An isoleucine on a target helix, flanked by a leucine and a glutamine, gave this site a greasy centre, with histidines and arginines nearby. The target was an ankyrin repeat domain-containing protein from a Gammaproteobacteria bacterium, and the binder was a 92-residue minibinder. Every structure was predicted, and every binding outcome was inferred from those models without measurement.

Target sequence: MTEEQAFERAMEIMSVADHHALRMFLIQYPTVVRWRDATNSTLLLNLFELPDDIQNRAKLARVLLVAGSQVNAQRNRQSPAPILSAIRSEQLDVVQTLLEFGANLRIQAHPSKGTVLDYAIELCKEKGNDSFFTTKLKELIYAYTGGKLS

Starting binder: SLEYKAEKFYNQQLRFLVRYLKSKGKDPKNIDSVSLQDFKDAFDVFLAKYGPRFRAAVKKMGKTDDQIDNIIKLLQDPISVKQDLKDRKANQ

Folding the sequences together gives this model.
């Protein structure tokens, strides 16, 4: 099986939200988590291209990250890192998983001005300072940075 | 196949965890109360007992010790295993 074929097969497993099948597949083809497709994307990046109704996205992310996916991978410097995609989609369980594996909040948040952290702050203002989203996101950022970004 | 051996080893681990945690006074019916450190300690016991046979079998399939270590890492993430064990209890 080529790297391209393995990537396509992993995408099929991810599309049905079967995180255990993905775990078993990655045991056979472990290098695929760092492979880049023709669009310079990775399995972790493509997780955010799956349909909106996909269940257990955070479980899929965790399997990929434990298998060695690059938590901060970008298709290019102007494309969103996984942490930005998770914040923009408001998937707090995915945000938590990415932060656990060392997601970098200092990455630029193109086309927005500033970093992913700056984007998150502005999004919290738009959601309202008392919203569940704002409270939880700030809690997660604080928990995984200890009030500092390094 | 490697997938089959890994699946058997993973299922053996889940069955072992239920028995081992119960023997340590942990309630497998309340998995949320079991700490991640309890899982890590249980993994060490499981590997000591069952790991050598698994490693030998996978080495016969041409895998290096480093590759086997990565396979075990994938099979022994405490958060994933705790969640999978919780999910299987919910289905019983």
């Amino acid at each position: 099986m080529t790297e391209e074929q393995a990537f396509e097969r992993a995408m099929e497993i991810m599309s049905v939200a079967d995180h255990h099948a993905l775990r078993m597949f990655l045991i056979q083809y472990p290098t695929v988590v760092r492979w880049r497709d023709a669009t310079n994307s990775t399995l972790l990046l493509n997780l955010f291209e799956l349909p909106d109704d996909i269940q257990n996205r955070a479980k899929l992310a965790r399997v990929l990250l434990v298998a060695g996916s690059q938590v901060n991978a970008q298709r290019n410097r102007q494309s969103p890192a996984p942490i930005l995609s998770a914040i923009r989609s408001e998937q707090l369980d995915v945000v938590q998983t990415l932060l656990e594996f060392g997601a970098n909040l200092r990455i630029q948040a193109h086309p927005s001005k500033g970093t992913v952290l700056d984007y998150a702050i502005e999004l919290c203002k738009e959601k309202g300072n008392d919203s569940f989203f704002t409270t939880k996101l700030k809690e997660l950022i604080y928990a995984y940075t200890g009030g500092k970004l390094s | 196949s490697l997938e089959y051996k890994a699946e058997k080893f993973y299922n053996q681990q889940l069955r072992f965890l239920v028995r081992y945690l119960k023997s340590k006074g942990k309630d497998p019916k309340n998995i949320d109360s079991v700490s991640l450190q309890d899982f890590k300690d249980a993994f060490d016991v499981f590997l000591a007992k069952y790991g050598p046979r698994f490693r030998a079998a996978v080495k016969k399939m041409g895998k290096t010790d480093d590759q086997i270590d990565n396979i075990i890492k994938l099979l022994q993430d405490p958060i994933s295993v705790k969640q999978d064990l919780k999910d299987r209890k919910a289905n019983q």

Binder helices 1 and 3 surrounded target I27, while a loop and helix 4 brought aspartates to target R23, K59 and R62. Each mutant carried substitutions in the binder and was compared with the baseline, the best design up to that point.

## Mutant 1: E7L, D84T

E7, in helix 1, hydrogen-bonded to target H20. D84, in helix 4, hydrogen-bonded to target H19 and formed a salt bridge with R23. Replacing both was expected to hurt binding badly. The mutant could not be placed reliably, perhaps because neither leucine nor threonine could stand in for a carboxylate.

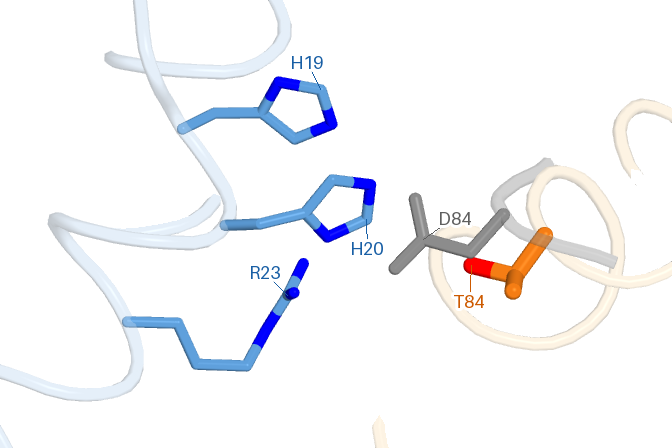
D84T near target H19, H20 and R23, with the old side chain gray, the new one orange and target residues blue. Each close-up shows one of several predicted models, with close polar atoms joined by dashes; a bond that most other predictions lack is treated as absent in the text.

## Mutant 2: L75V, D87Y

L75, in helix 3, rested against target I27, and D87, in helix 4, paired with target K59. This mutant was also expected to hurt greatly, and its position was uncertain. Valine's shorter reach or the missing charge could have been responsible.

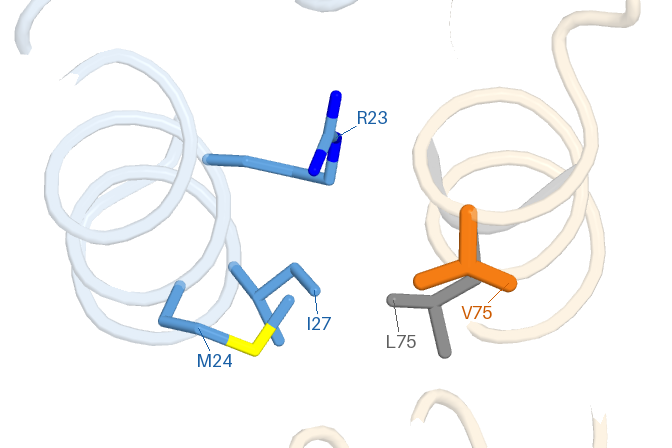
L75V beside target R23, M24 and I27.

## Mutant 3: D77W, I79Y, D84T

Loop residue D77 formed a salt bridge with target R62 and touched V66. I79, in helix 4, lay along the same arginine, while D84 held target H19 and R23. The prediction was that these substitutions would hurt severely. No dependable complex emerged, plausibly because both arginines had lost their acidic partners.

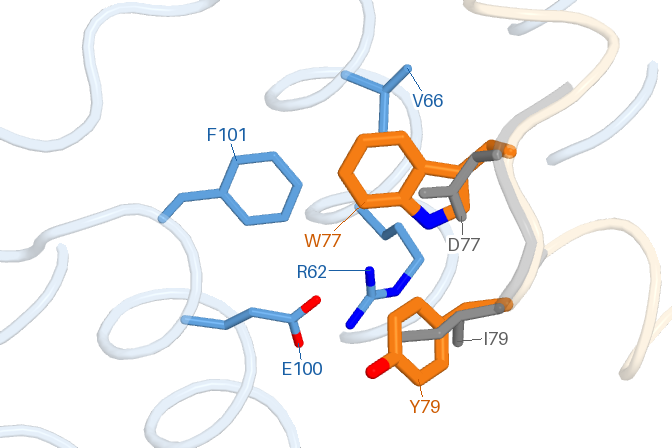
D77W and I79Y, overlaid on the baseline pose, with target R62, V66, E100 and F101.

## Mutant 4: L14M, Q76L

Neither L14, in helix 1, nor Q76, in helix 3, touched the target consistently. The pair was expected to help, and this mutant became the baseline.

The new side chains also stayed off the target, but contacts shifted elsewhere. Binder Y10 and L75 now met target M24, while binder E3 left it and Y10 lost its hydrogen bond to target R23. Better nonpolar packing around the methionine may have explained the gain, though neither substitution could be credited alone.

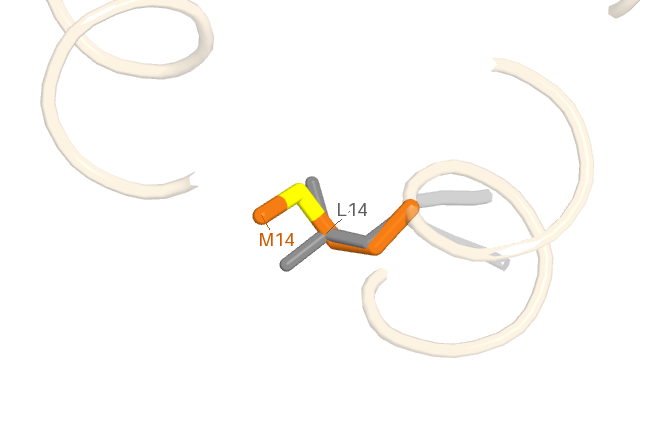
L14M, with no target residue close enough to draw.

## Mutant 5: L2H, E3I, L74R

In helix 1, L2 touched target I27 and E3 hydrogen-bonded to target Q28. L74, in helix 3, nestled among target R23, L26, I27, V66 and A67. Together the substitutions were expected to hurt.

The binder took a different pose, with H2 and R74 lacking lasting contacts and I3 against target R88. A long, charged side chain probably fitted poorly in leucine's largely hydrophobic pocket.

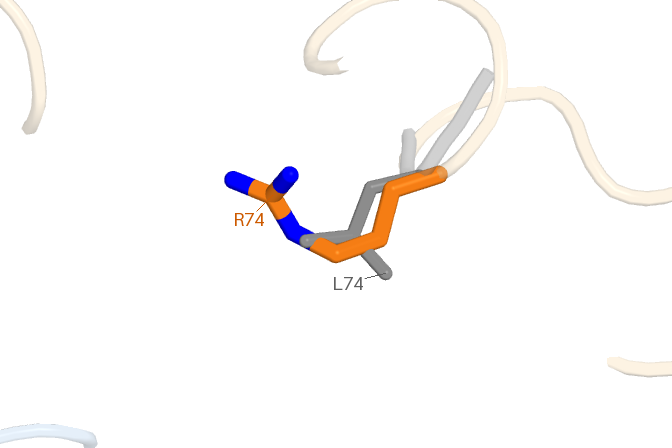
L74R, with the old binder overlaid on the new pose and no target residue near enough to show.

## Mutant 6: A6F, I71Y, K73I

A6, in helix 1, and I71, in helix 3, both contacted target I27, while K73, also in helix 3, grazed target V66. This combination was expected to hurt a great deal. The model settled on no trustworthy arrangement, and the aromatic rings may have crowded the target isoleucine.

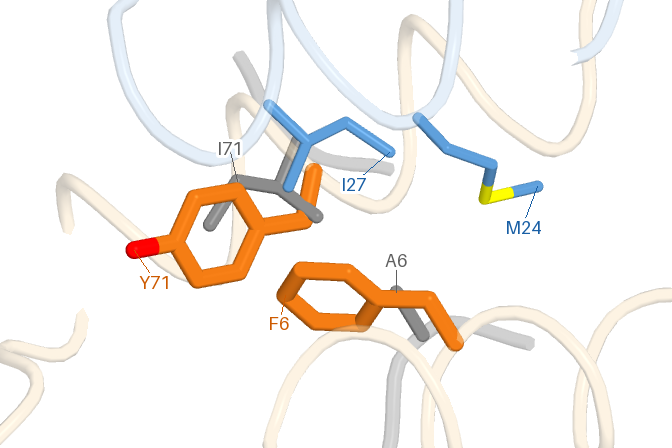
A6F and I71Y next to target M24 and I27.

## Mutant 7: E3D, A6M

E3 lay against target Q28 and hydrogen-bonded to it, and A6 faced target I27. Shortening one and lengthening the other was expected to hurt sharply. The pose became unreliable. Aspartate may have fallen short of the glutamine, or methionine may have needed more room than alanine left.

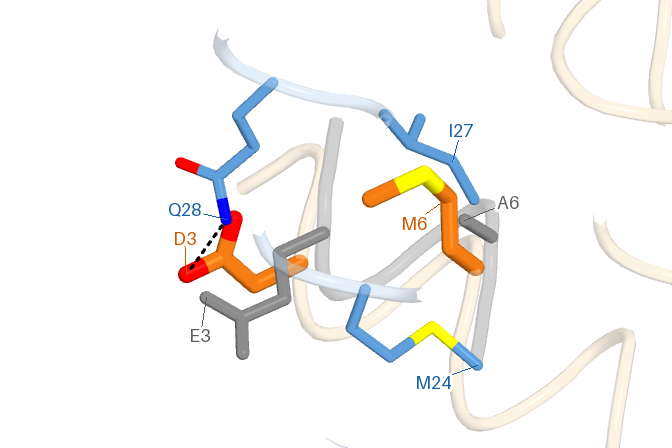
A6M and E3D with target M24, I27 and Q28.

## Mutant 8: L2F, I71N, K73W

L2 and I71 both leaned on target I27, and K73 brushed target V66. Here too the substitutions were expected to hurt heavily, leaving the binder without a credible placement. Polar asparagine seemed a poor neighbour for isoleucine, although the added rings could also have interfered.

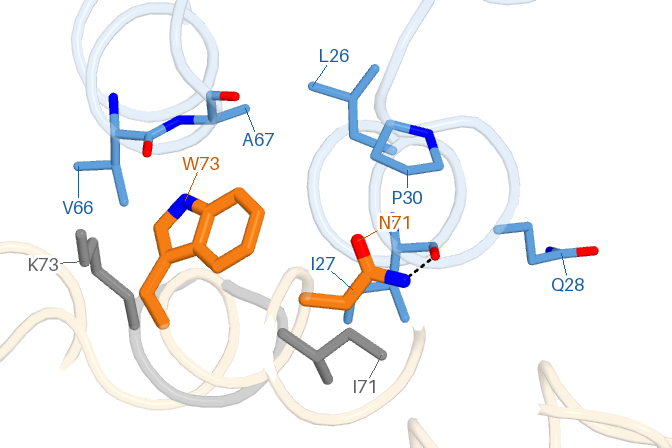
I71N and K73W near target L26, I27, Q28, P30, V66 and A67.

## Mutant 9: Y4R, K29R, K89S

Y4 in helix 1, K29 in a loop and K89 in helix 4 had no regular target partners. Changing them was expected to help greatly, and they joined L14M and Q76L in the baseline.

The replacements made no lasting target contacts either, so the interface did not explain the result. An effect on the binder's own fold or surface charge was possible.

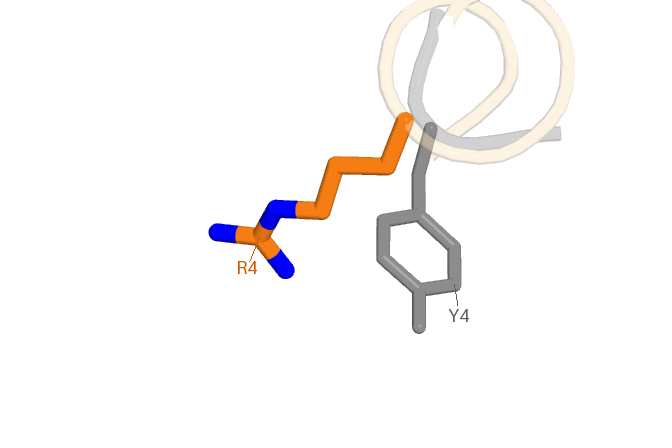
Y4R, with no target residue in drawing range.

## Mutant 10: D77Y, Q83Y

D77 paired with target R62 and touched V66, while Q83, in helix 4, lay against target K59. The tyrosines were expected to hurt substantially.

Y77 reached target R62, V66 and F101 and hydrogen-bonded to E100, and binder K73 settled against target V66. However, the salt bridge was gone and Y83 lost its hold on the target. The added contacts apparently could not make up for those losses.

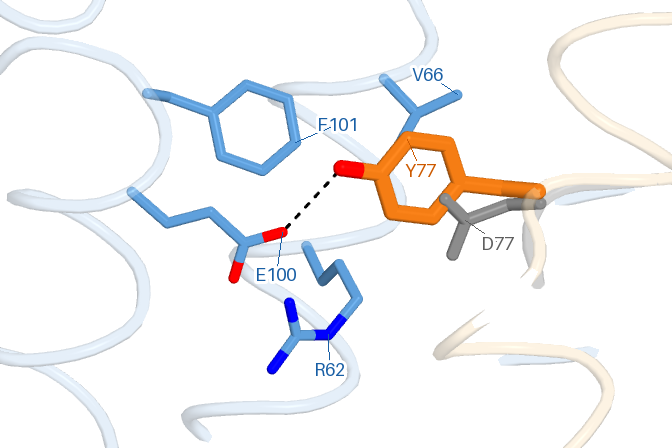
D77Y among target R62, V66, E100 and F101.

## Mutant 11: I71Y, L74A

I71 touched target I27, and L74 filled the pocket beside it. These substitutions were expected to hurt by a wide margin. Y71 kept the contact, but A74 only skimmed target R23, I27 and V66 and no longer reached L26 or A67. An underfilled pocket was a likely cause, though the tyrosine may have contributed.

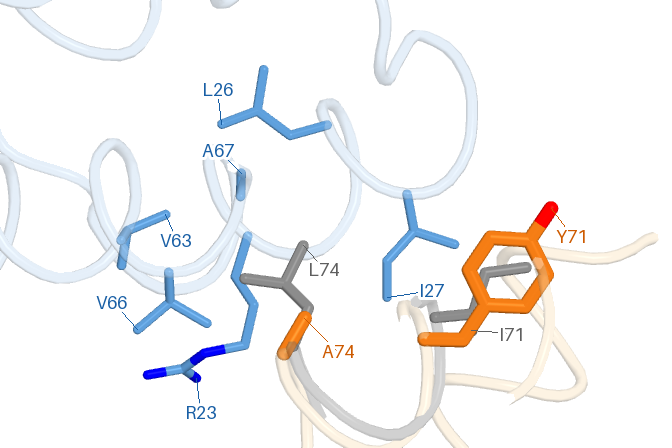
L74A and I71Y with target R23, L26, I27, V63, V66 and A67.

## Mutant 12: K73G, I79M

K73 lightly touched target V66, and I79 lay along target R62. The mutant was expected to hurt. Both replacements kept those contacts, but binder D77 lost its salt bridge to R62. Methionine may have disturbed the arginine, or glycine may have loosened the helix leading into the loop.

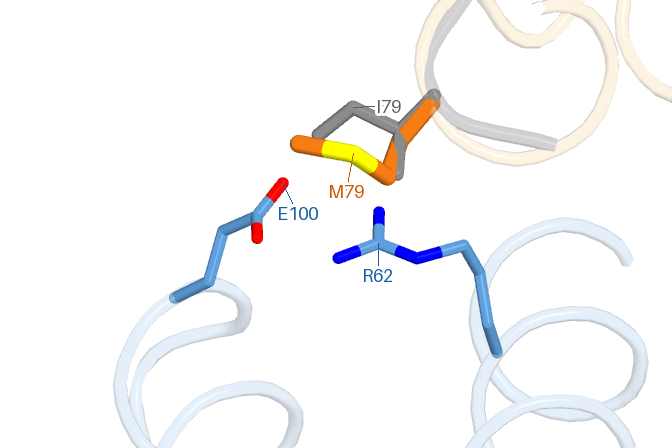
I79M beside target R62 and E100.

## Mutant 13: E7S, I79Y

E7 rested on target H20 and hydrogen-bonded to it, while I79 met target R62. Swapping both was expected to hurt considerably. Y79 stayed against the arginine, but S7 lost the histidine and merely grazed target M24. Serine was probably too short to take over from glutamate.

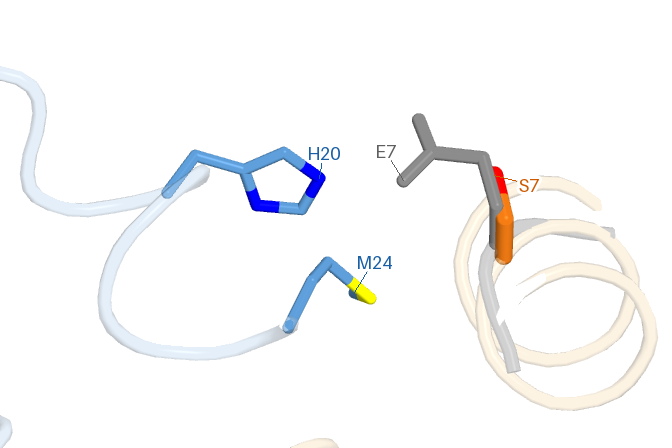
E7S near target H20 and M24.

## Mutant 14: I71T, D84T

I71 contacted target I27, and D84 bonded to target H19 and R23. The threonines were expected to hurt strongly.

T71 still met I27, but T84 retained only a faint contact with H19. Binder K73 gained packing against target V66 and a hydrogen bond to its backbone, and the backbone of binder L74 bonded to target R23. These gains apparently did not offset the lost aspartate and the more polar residue at 71.

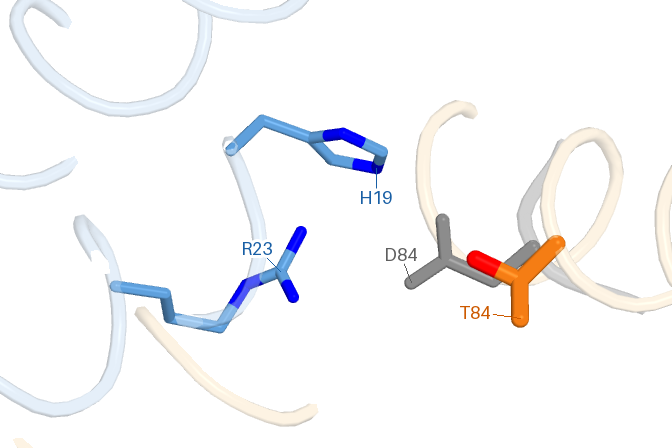
D84T with target H19 and R23.

## Mutant 15: A6Q, Y10W, D84E

A6 faced target I27, Y10 in helix 1 covered target H20 and M24, and D84 held H19 and R23. Enlarging all three was expected to hurt severely, and no reliable pose was found. The charge at 84 survived, suggesting a problem of fit at one or more of these positions.

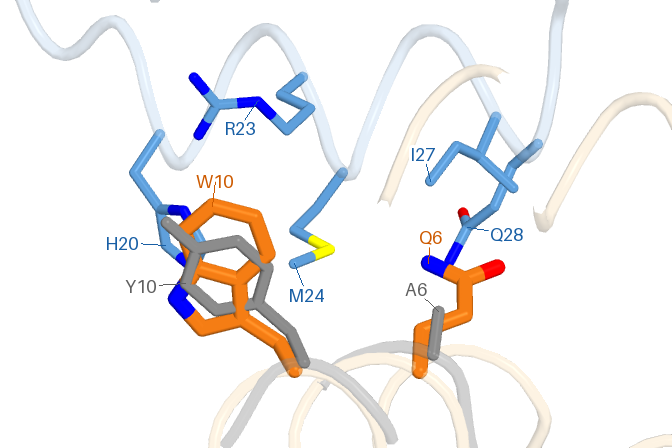
Y10W and A6Q with target H20, R23, M24, I27 and Q28.

## Mutant 16: I71L, K73R

I71 lay against target I27, and K73 just reached target V66. These conservative substitutions were expected to hurt greatly. Yet L71 kept its contact, and R73 pressed against V66 and hydrogen-bonded to its backbone. The contacts left the loss unexplained.

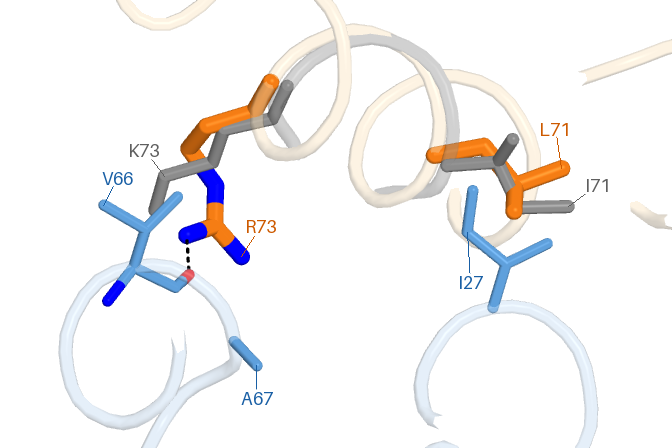
I71L and K73R beside target I27, V66 and A67.

## The final design

Mutant 9 was the best overall, carrying Y4R, L14M, K29R, Q76L and K89S. Its interface was modelled with confidence, and it was predicted to bind far better than the starting design.

Final binder: SLERKAEKFYNQQMRFLVRYLKSKGKDPRNIDSVSLQDFKDAFDVFLAKYGPRFRAAVKKMGKTDDQIDNIIKLLLDPISVKQDLKDRSANQ

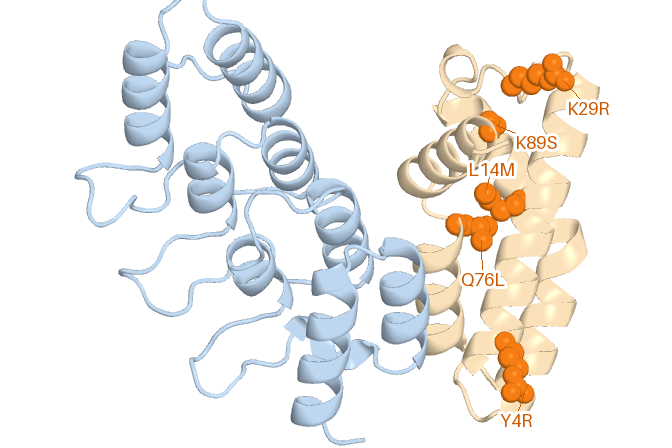
The whole final complex, with the target pale blue, the binder pale orange and side chains that differ from the start as orange spheres.

## What the predictions favored

Both predicted gains came from positions without direct target contacts. Substitutions always came in groups, so the preferences at individual positions remained inferences.

Around target I27, the predictions favored aliphatic side chains: L2, a small A6, I71, L75, and L74 filling the pocket toward target L26, V66 and A67. Binder Y10 covered target H20 and M24.

Around that core they favored acids, with binder E3 at target Q28, E7 at H20, D77 at R62, D84 at H19 and R23, and D87 at K59. Binder I79 and Q83 supported these by lying along target R62 and K59. The changes to avoid were added bulk beside target I27, a small or charged residue at binder position 74, and trading a salt bridge for extra packing.